Mutations in a minibinder against an Actinomycetes tautomerase family protein

The target is a tautomerase family protein from Actinomycetes, or possibly one domain of it.

Target sequence: MPIYTCTTTAQGTLRAGAKGDLAAEITRLHAEIKHVPPAYVNVVFSELPQDSVYVGGAPGSPLLIGGWAHRGHPQ

Starting binder sequence: SILITLDVKEDGDDIETSVNFLITEPLSLKLIIRVAKSIFLIQELAKSKKARKKAQALIEKANKEQDLEAFVDAIDKLFEEYKKENQ

Structure prediction before any mutation:
């Protein structure tokens, strides 16, 4: 199952409406191109404490977007 | 700034891909969606050793030139070429 993650800090977080829009669009794009049910697509948003994220050695509020996929599982 | 990574672990017929973007500049929601799409496209490209090398080269170029829109455009184009070859 594909997993998309979007990680922010409290100060850099996406508003709830934007999260919903992003998750819906990611789900639509993946399901349409791969011809799989939308229920197979997982999108996870997380928010880290502001003091847990450093960029270039200084505190920062990055947007971390990633995806993990695994293929080739035998029966 | 942007930092894009692609990690691929291959063991026989098993392939595991991890694609990550670290973005420290503001992005529109539209561009964020395009980034998410490119993650999916890179995962597909990574299934072919030839396409994977091309995607890695584009990642290296993007990390150096810091042009995220050019990168997502290039990945879209590479994926269209890949589709034609692997119908």
């Amino acid at each position: 199952m594909p997993i998309y993650t979007c990680t922010t800090t409290a100060q850099g977080t996406l508003r709830a409406g934007a999260k919903g829009d992003l998750a819906a669009e990611i789900t639509r794009l993946h399901a349409e191109i791969k011809h799989v049910p939308p229920a197979y697509v997982n999108v996870v948003f997380s928010e880290l404490p502001q003091d847990s994220v450093y960029v270039g050695g200084a505190p920062g509020s990055p947007l971390l977007i990633g995806g993990w996929a695994h293929r080739g599982h035998p029966q | 700034s942007i930092l894009i990574t692609l990690d691929v672990k291959e063991d026989g017929d098993d392939i595991e891909t991890s694609v990550n973007f670290l973005i420290t500049e503001p992005l529109s929601l539209k561009l964020i969606i395009r980034v998410a799409k490119s993650i999916f496209l890179i995962q597909e490209l990574a299934k072919s050793k030839k396409a994977r090398k091309k995607a890695q080269a584009l990642i290296e170029k993007a990390n150096k030139e810091q042009d995220l829109e050019a990168f997502v455009d290039a990945i879209d184009k590479l994926f269209e070429e890949y589709k034609k070859e692997n119908q």

All structures and binding changes described here are computed predictions, not measurements.

Valine in place of Gln43, in the binder's first helix, ranks about level with the starting sequence, which serves as the template until a design outranks it. Both side chains rest against target Ala69, so that contact does not appear to need glutamine's length or its amide.

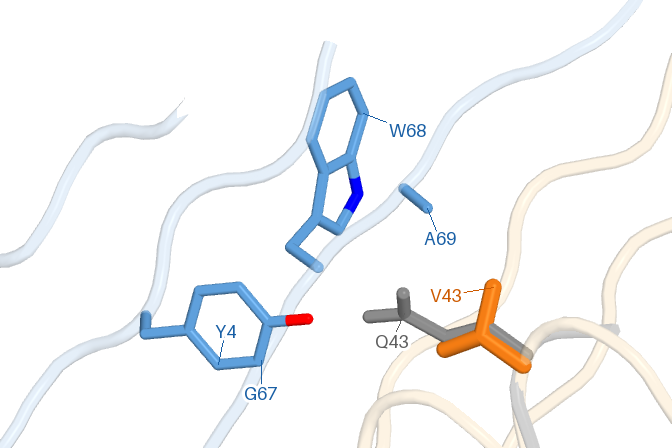
Valine (orange) in place of binder Gln43 (gray), with target Tyr4, Gly67, Trp68 and Ala69 in blue. In every panel, a dashed line is a polar contact in that particular model; the text goes by what most predictions agree on, which may be fewer bonds.

Asparagine in place of Phe21, in the binder's second strand, also leaves the ranking essentially unchanged. The backbone hydrogen bond to target Ile65 persists, and asparagine adds its own hydrogen bond and packing there. Binder Val35 loses contact with the same residue, which may offset the gain.

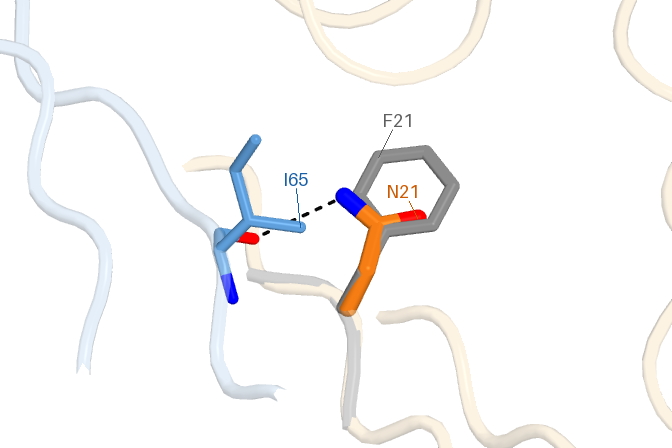
Asparagine in place of binder Phe21, beside target Ile65.

With phenylalanine in place of Lys37 in the first helix, predicted binding stays about the same. The ring keeps lysine's contact with target Leu29 and reaches target Ile33, while binder Gln43 parts from target Ala69. The template is retained.

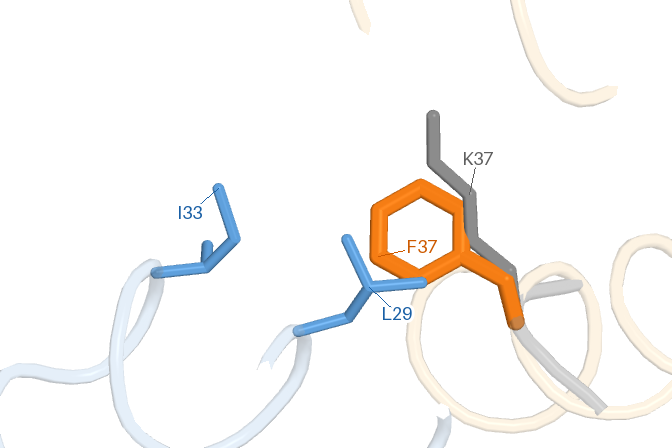
Phenylalanine in place of binder Lys37, with target Leu29 and Ile33.

Methionine in place of Ile39, in the same helix, is disfavored by the calculation. Either residue lies against target Tyr4, Ile65, Gly66 and Gly67, but binder Val35 no longer meets target Ile65. The compact, branched isoleucine may fit this glycine-lined surface better than a longer, more flexible chain.

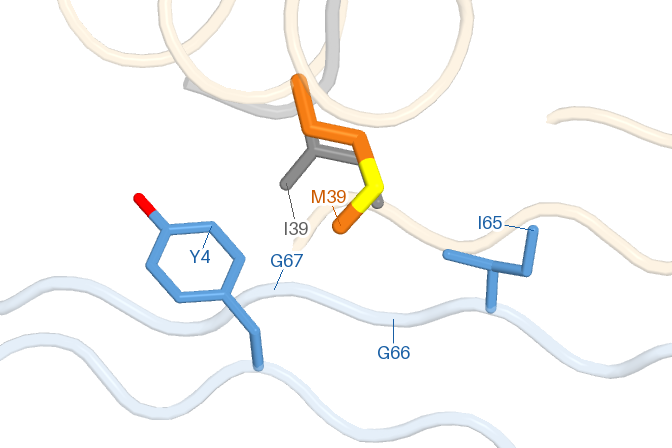
Methionine in place of binder Ile39, with target Tyr4, Ile65, Gly66 and Gly67.

Methionine in place of Leu22, in the binder's second strand, ranks better, and this design becomes the template. Leucine contacts target Pro62 and Leu64; methionine keeps both and extends to target Val55. Its longer reach plausibly covers more of this nonpolar patch.

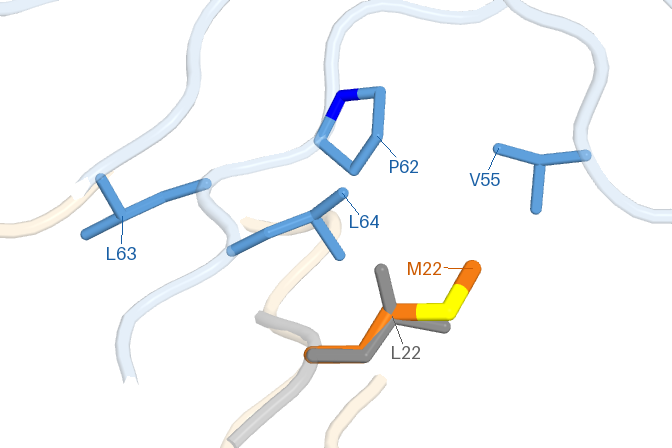
Methionine in place of binder Leu22, with target Val55, Pro62, Leu63 and Leu64.

Alanine in place of Ile32, in the first helix, is predicted to bind far worse. Isoleucine nestles against target Leu22 and Leu63, whereas alanine only grazes the former. Binder Leu27 and Leu29 pick up contacts with these leucines, but binder Phe21 and Ile23 lose their packing against the target strand. The small side chain probably leaves a hydrophobic space that its neighbors fill poorly.

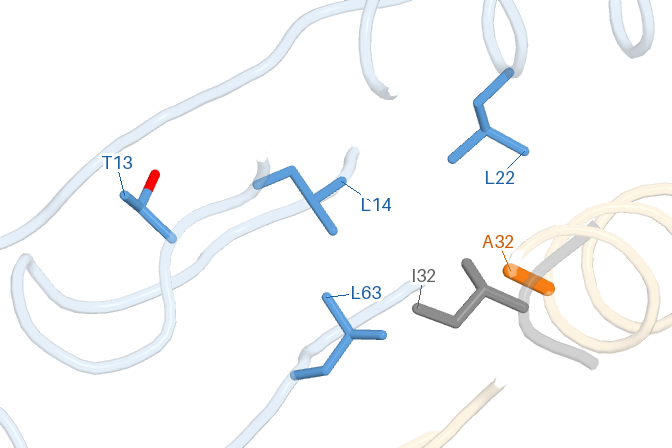
Alanine in place of binder Ile32, with target Leu14, Leu22 and Leu63.

The modelled interface deteriorates with glutamate in place of Leu29 in the binder's first helix. Glutamate preserves the contact with target Ala18 and forms a salt bridge to target Arg15. However, binder Phe21 loses its packing with target Ile65, as does binder Met22 with target Pro62. The new charge pair apparently does not repay the lost nonpolar contact.

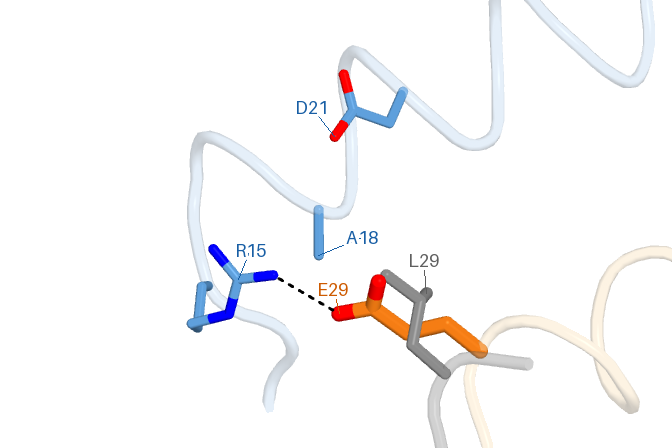
Glutamate in place of binder Leu29, with target Arg15, Ala18 and Asp21.

A design combining leucine in place of Thr17, in the second strand, with serine in place of Glu44, in the first helix, ranks worse. Position 17 keeps its backbone pairing with target Ala69, while position 44 trades packing and a salt bridge with target Lys34 for a hydrogen bond. The hydrogen bonds from binder Glu16 to target Trp68 and from binder Gln43 to target Tyr4 also disappear. The decline cannot be assigned to either mutation alone.

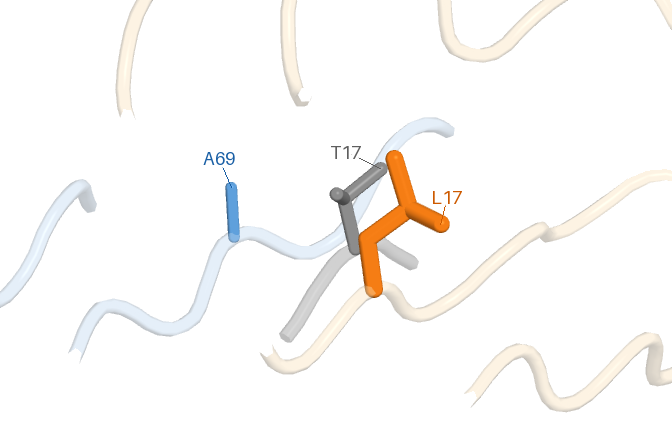
Leucine in place of binder Thr17, beside target Ala69.

The predicted effect of isoleucine in place of Leu29 together with threonine in place of Ile32, both in the binder's first helix, is negative. Position 29 shifts from target Ala18 to target Leu22. Threonine still meets that leucine, but both it and binder Ile23 lack the former packing with target Leu63. As with alanine, a smaller residue at position 32 may be responsible, although this design does not separate the mutations.

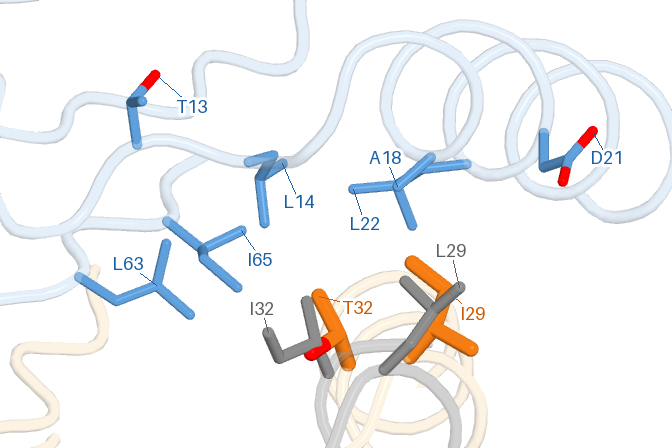
Isoleucine and threonine in place of binder Leu29 and Ile32, with target Ala18, Leu22 and Leu63.

Glutamate in place of both Asp14, in the second strand, and Lys47, in the first helix, is favored by the calculation, and both mutations join Met22 in the template. Aspartate only skims target His70, whereas the longer glutamate lies against it and forms a hydrogen bond. At position 47, a positive charge near target Lys34 gives way to salt bridges with target Lys34 and Arg71. Better reach and complementary charge could each contribute, in unknown proportions.

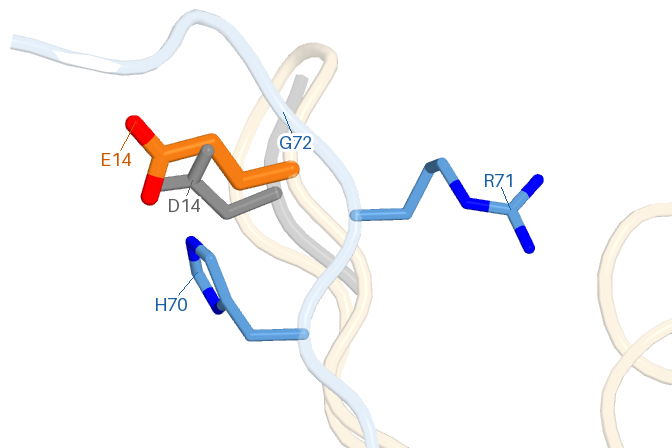
Glutamate in place of binder Asp14, with target His70, Arg71 and Gly72.

Isoleucine in place of Phe40, in the first helix, ranks far better and is carried into the template. It retains the ring's contacts with target Leu29, His30, Ile33 and Lys34 and adds target Tyr4. Binder Leu41 now meets target Ile33, and binder Gln43 meets target Lys34, although binder Ile33 leaves target Leu22. A less bulky hydrophobic residue may let the binder and target helices settle together more closely.

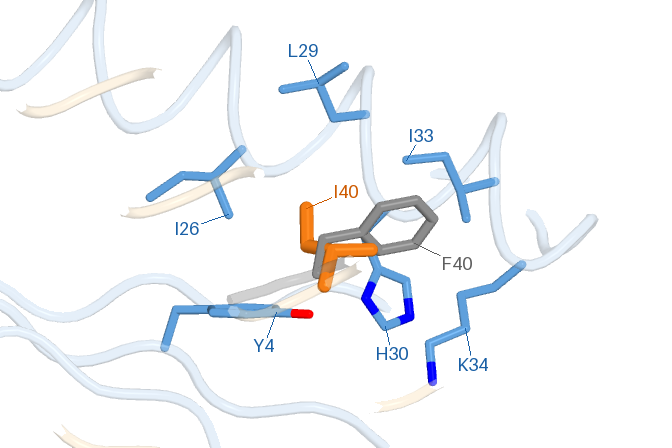
Isoleucine in place of binder Phe40, with target Tyr4, Ile26, Leu29, His30, Ile33 and Lys34.

Histidine in place of the adjacent Ile39 is strongly disfavored. It donates or accepts a hydrogen bond at the backbone of target Gly67 but gives up contact with target Ile65. Along the binder strand, Phe21 and Ile23 lose packing, and Glu16 loses its hydrogen bond to target Trp68. Together with the methionine result, this suggests that the site depends on isoleucine's shape as well as its nonpolar character.

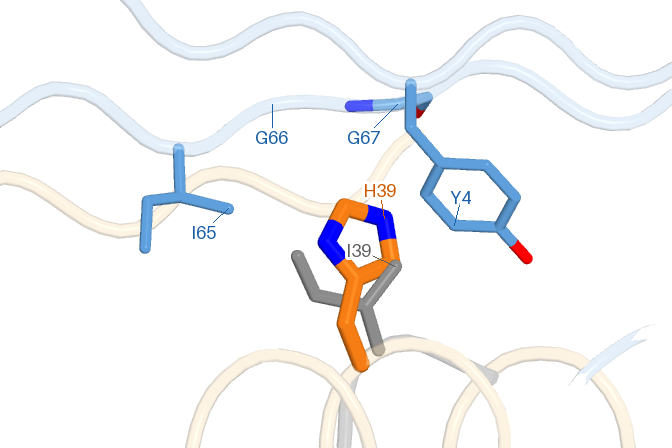
Histidine in place of binder Ile39, with target Tyr4, Ile65, Gly66 and Gly67.

Methionine in place of Leu45, in the first helix, has a neutral predicted effect and is not adopted. Neither residue makes lasting contact with the target, which fits the outcome despite some reshuffling around binder Gln43 and Glu44.

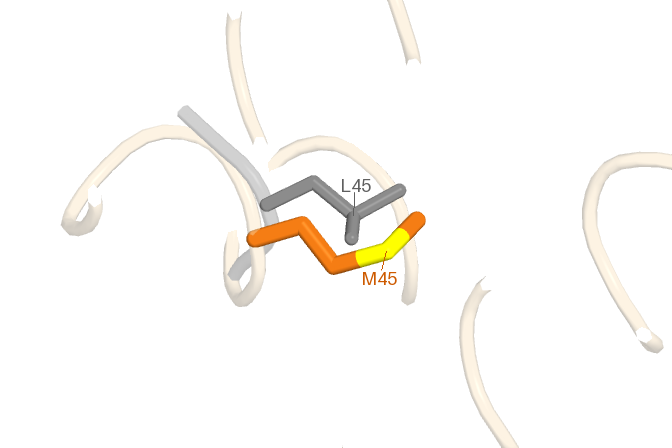
Methionine in place of binder Leu45, with no target residue near enough to show.

The calculation is similarly indifferent to asparagine in place of Asp13, in a binder loop. Marginal contact with target Arg71 and Gly72 gives way to packing against target His73, apparently too peripheral a change to matter. The template keeps aspartate.

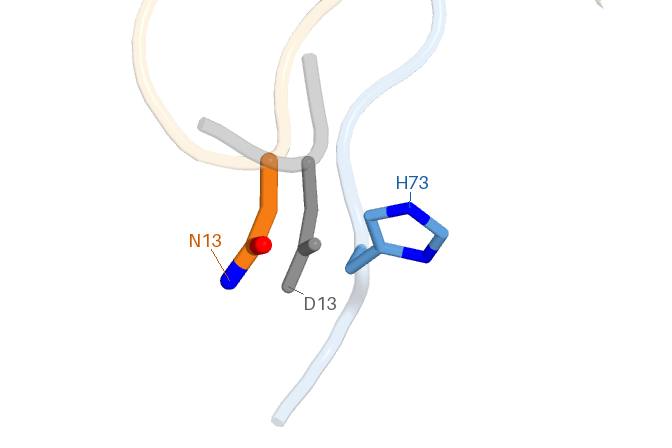
Asparagine in place of binder Asp13, beside target His73.

Glutamine in place of Glu44, in the first helix, ranks alongside the template without displacing it. The side chain still lies against target Lys34 but cannot form the salt bridge. That charge pair therefore seems dispensable in this template.

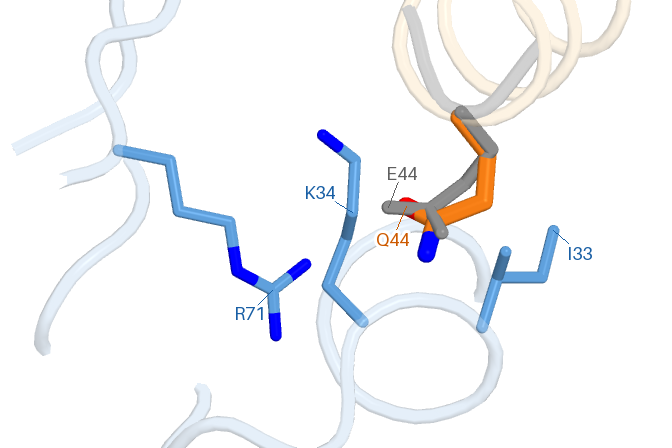
Glutamine in place of binder Glu44, with target Ile33, Lys34 and Arg71.

Valine in place of both Ile40 and Gln43, in the first helix, is predicted to bind about as well as the template, which stands. Val40 keeps target Tyr4, Leu29 and His30 and gains Ile26, but loses Ile33 and Lys34. Val43 forfeits glutamine's hydrogen bonds to target Tyr4 and Lys34. New contacts may compensate: binder Glu44 and Phe79 reach target Ile33, and binder Glu47 pairs with target Lys34.

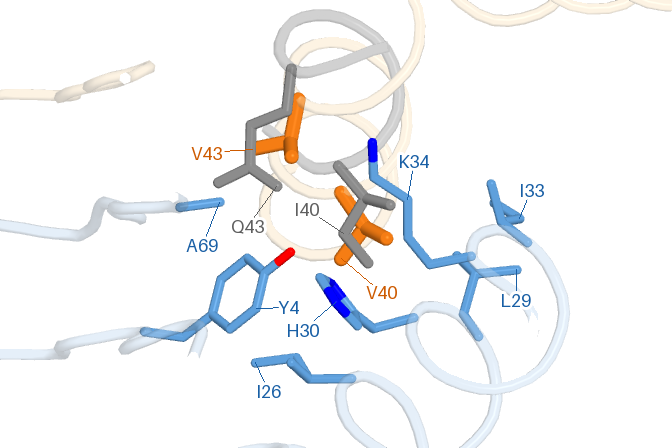
Valine in place of binder Ile40 and Gln43, with target Tyr4, Ile26, Leu29, His30, Ile33, Lys34 and Ala69.

Tyrosine in place of Glu44 makes no appreciable difference to the ranking and is not carried forward. The ring stays against target Lys34 and also covers target Ile33, so added packing may balance the missing salt bridge.

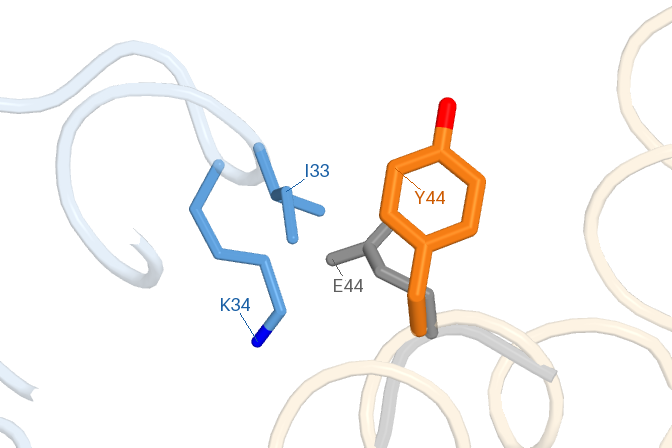
Tyrosine in place of binder Glu44, with target Ile33 and Lys34.

With serine in place of Gln43, the modelled interface neither improves nor deteriorates appreciably. Serine keeps a hydrogen bond to target Lys34 but lacks the one to target Tyr4 and glutamine's packing. Binder Glu47 gains a salt bridge to target Lys34, and binder Phe79 touches target Ile33. As with valine, position 43 appears tolerant.

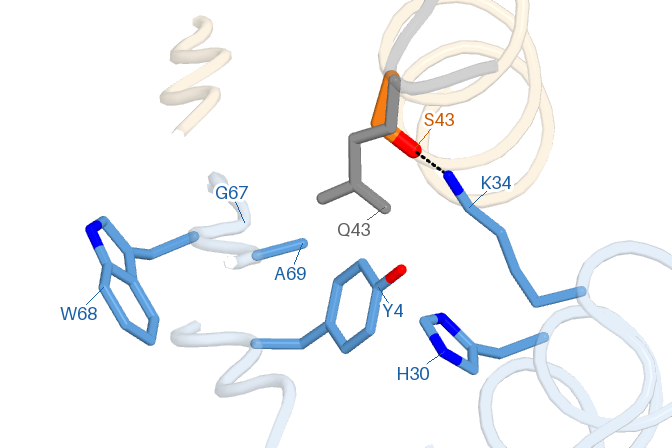
Serine in place of binder Gln43, with target Tyr4, His30, Lys34 and Ala69.

The best design overall carries glutamate in place of Asp14 and Lys47, methionine in place of Leu22, and isoleucine in place of Phe40. It ranks far better than the starting binder, and its interface is predicted with confidence.

Final binder sequence: SILITLDVKEDGDEIETSVNFMITEPLSLKLIIRVAKSIILIQELAESKKARKKAQALIEKANKEQDLEAFVDAIDKLFEEYKKENQ

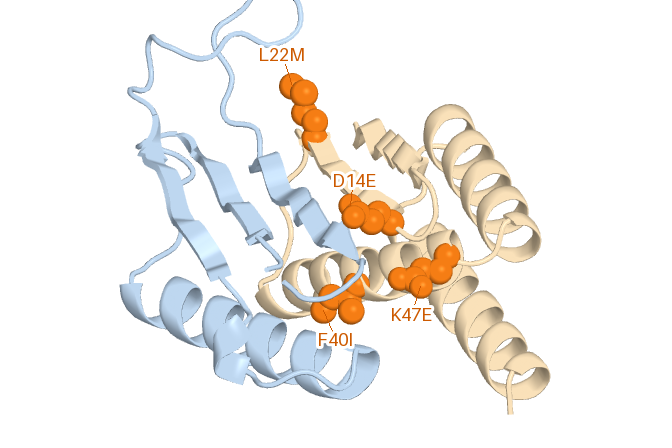
The final complex, with the target pale blue, the binder pale orange and the mutated side chains as orange spheres.

The predictions favor a binder that pairs a strand with the target and lays a helix beside it. Binder positions 15, 17, 19, 21 and 23 form backbone hydrogen bonds along the target strand from Arg71 to Leu63, and methionine at 22 suits the patch around target Pro62 and Leu64. On the helix, the calculation prefers branched hydrophobic residues: isoleucine at 32 against target Leu22 and Leu63, at 39 against target Tyr4 and Ile65, and at 40 against the target helix from Leu29 to Lys34. Glutamates at 14 and 47, tested only together, are favored near target His70 and the basic Lys34 and Arg71.

Binder positions 13, 21, 37, 43, 44 and 45 tolerate the single mutations tried, without predicted gain. The predictions argue against shrinking binder Ile32, placing methionine or histidine at 39, keeping phenylalanine at 40, or putting glutamate at 29. At positions 29 and 39, a new polar interaction does not appear to make up for disturbed hydrophobic packing.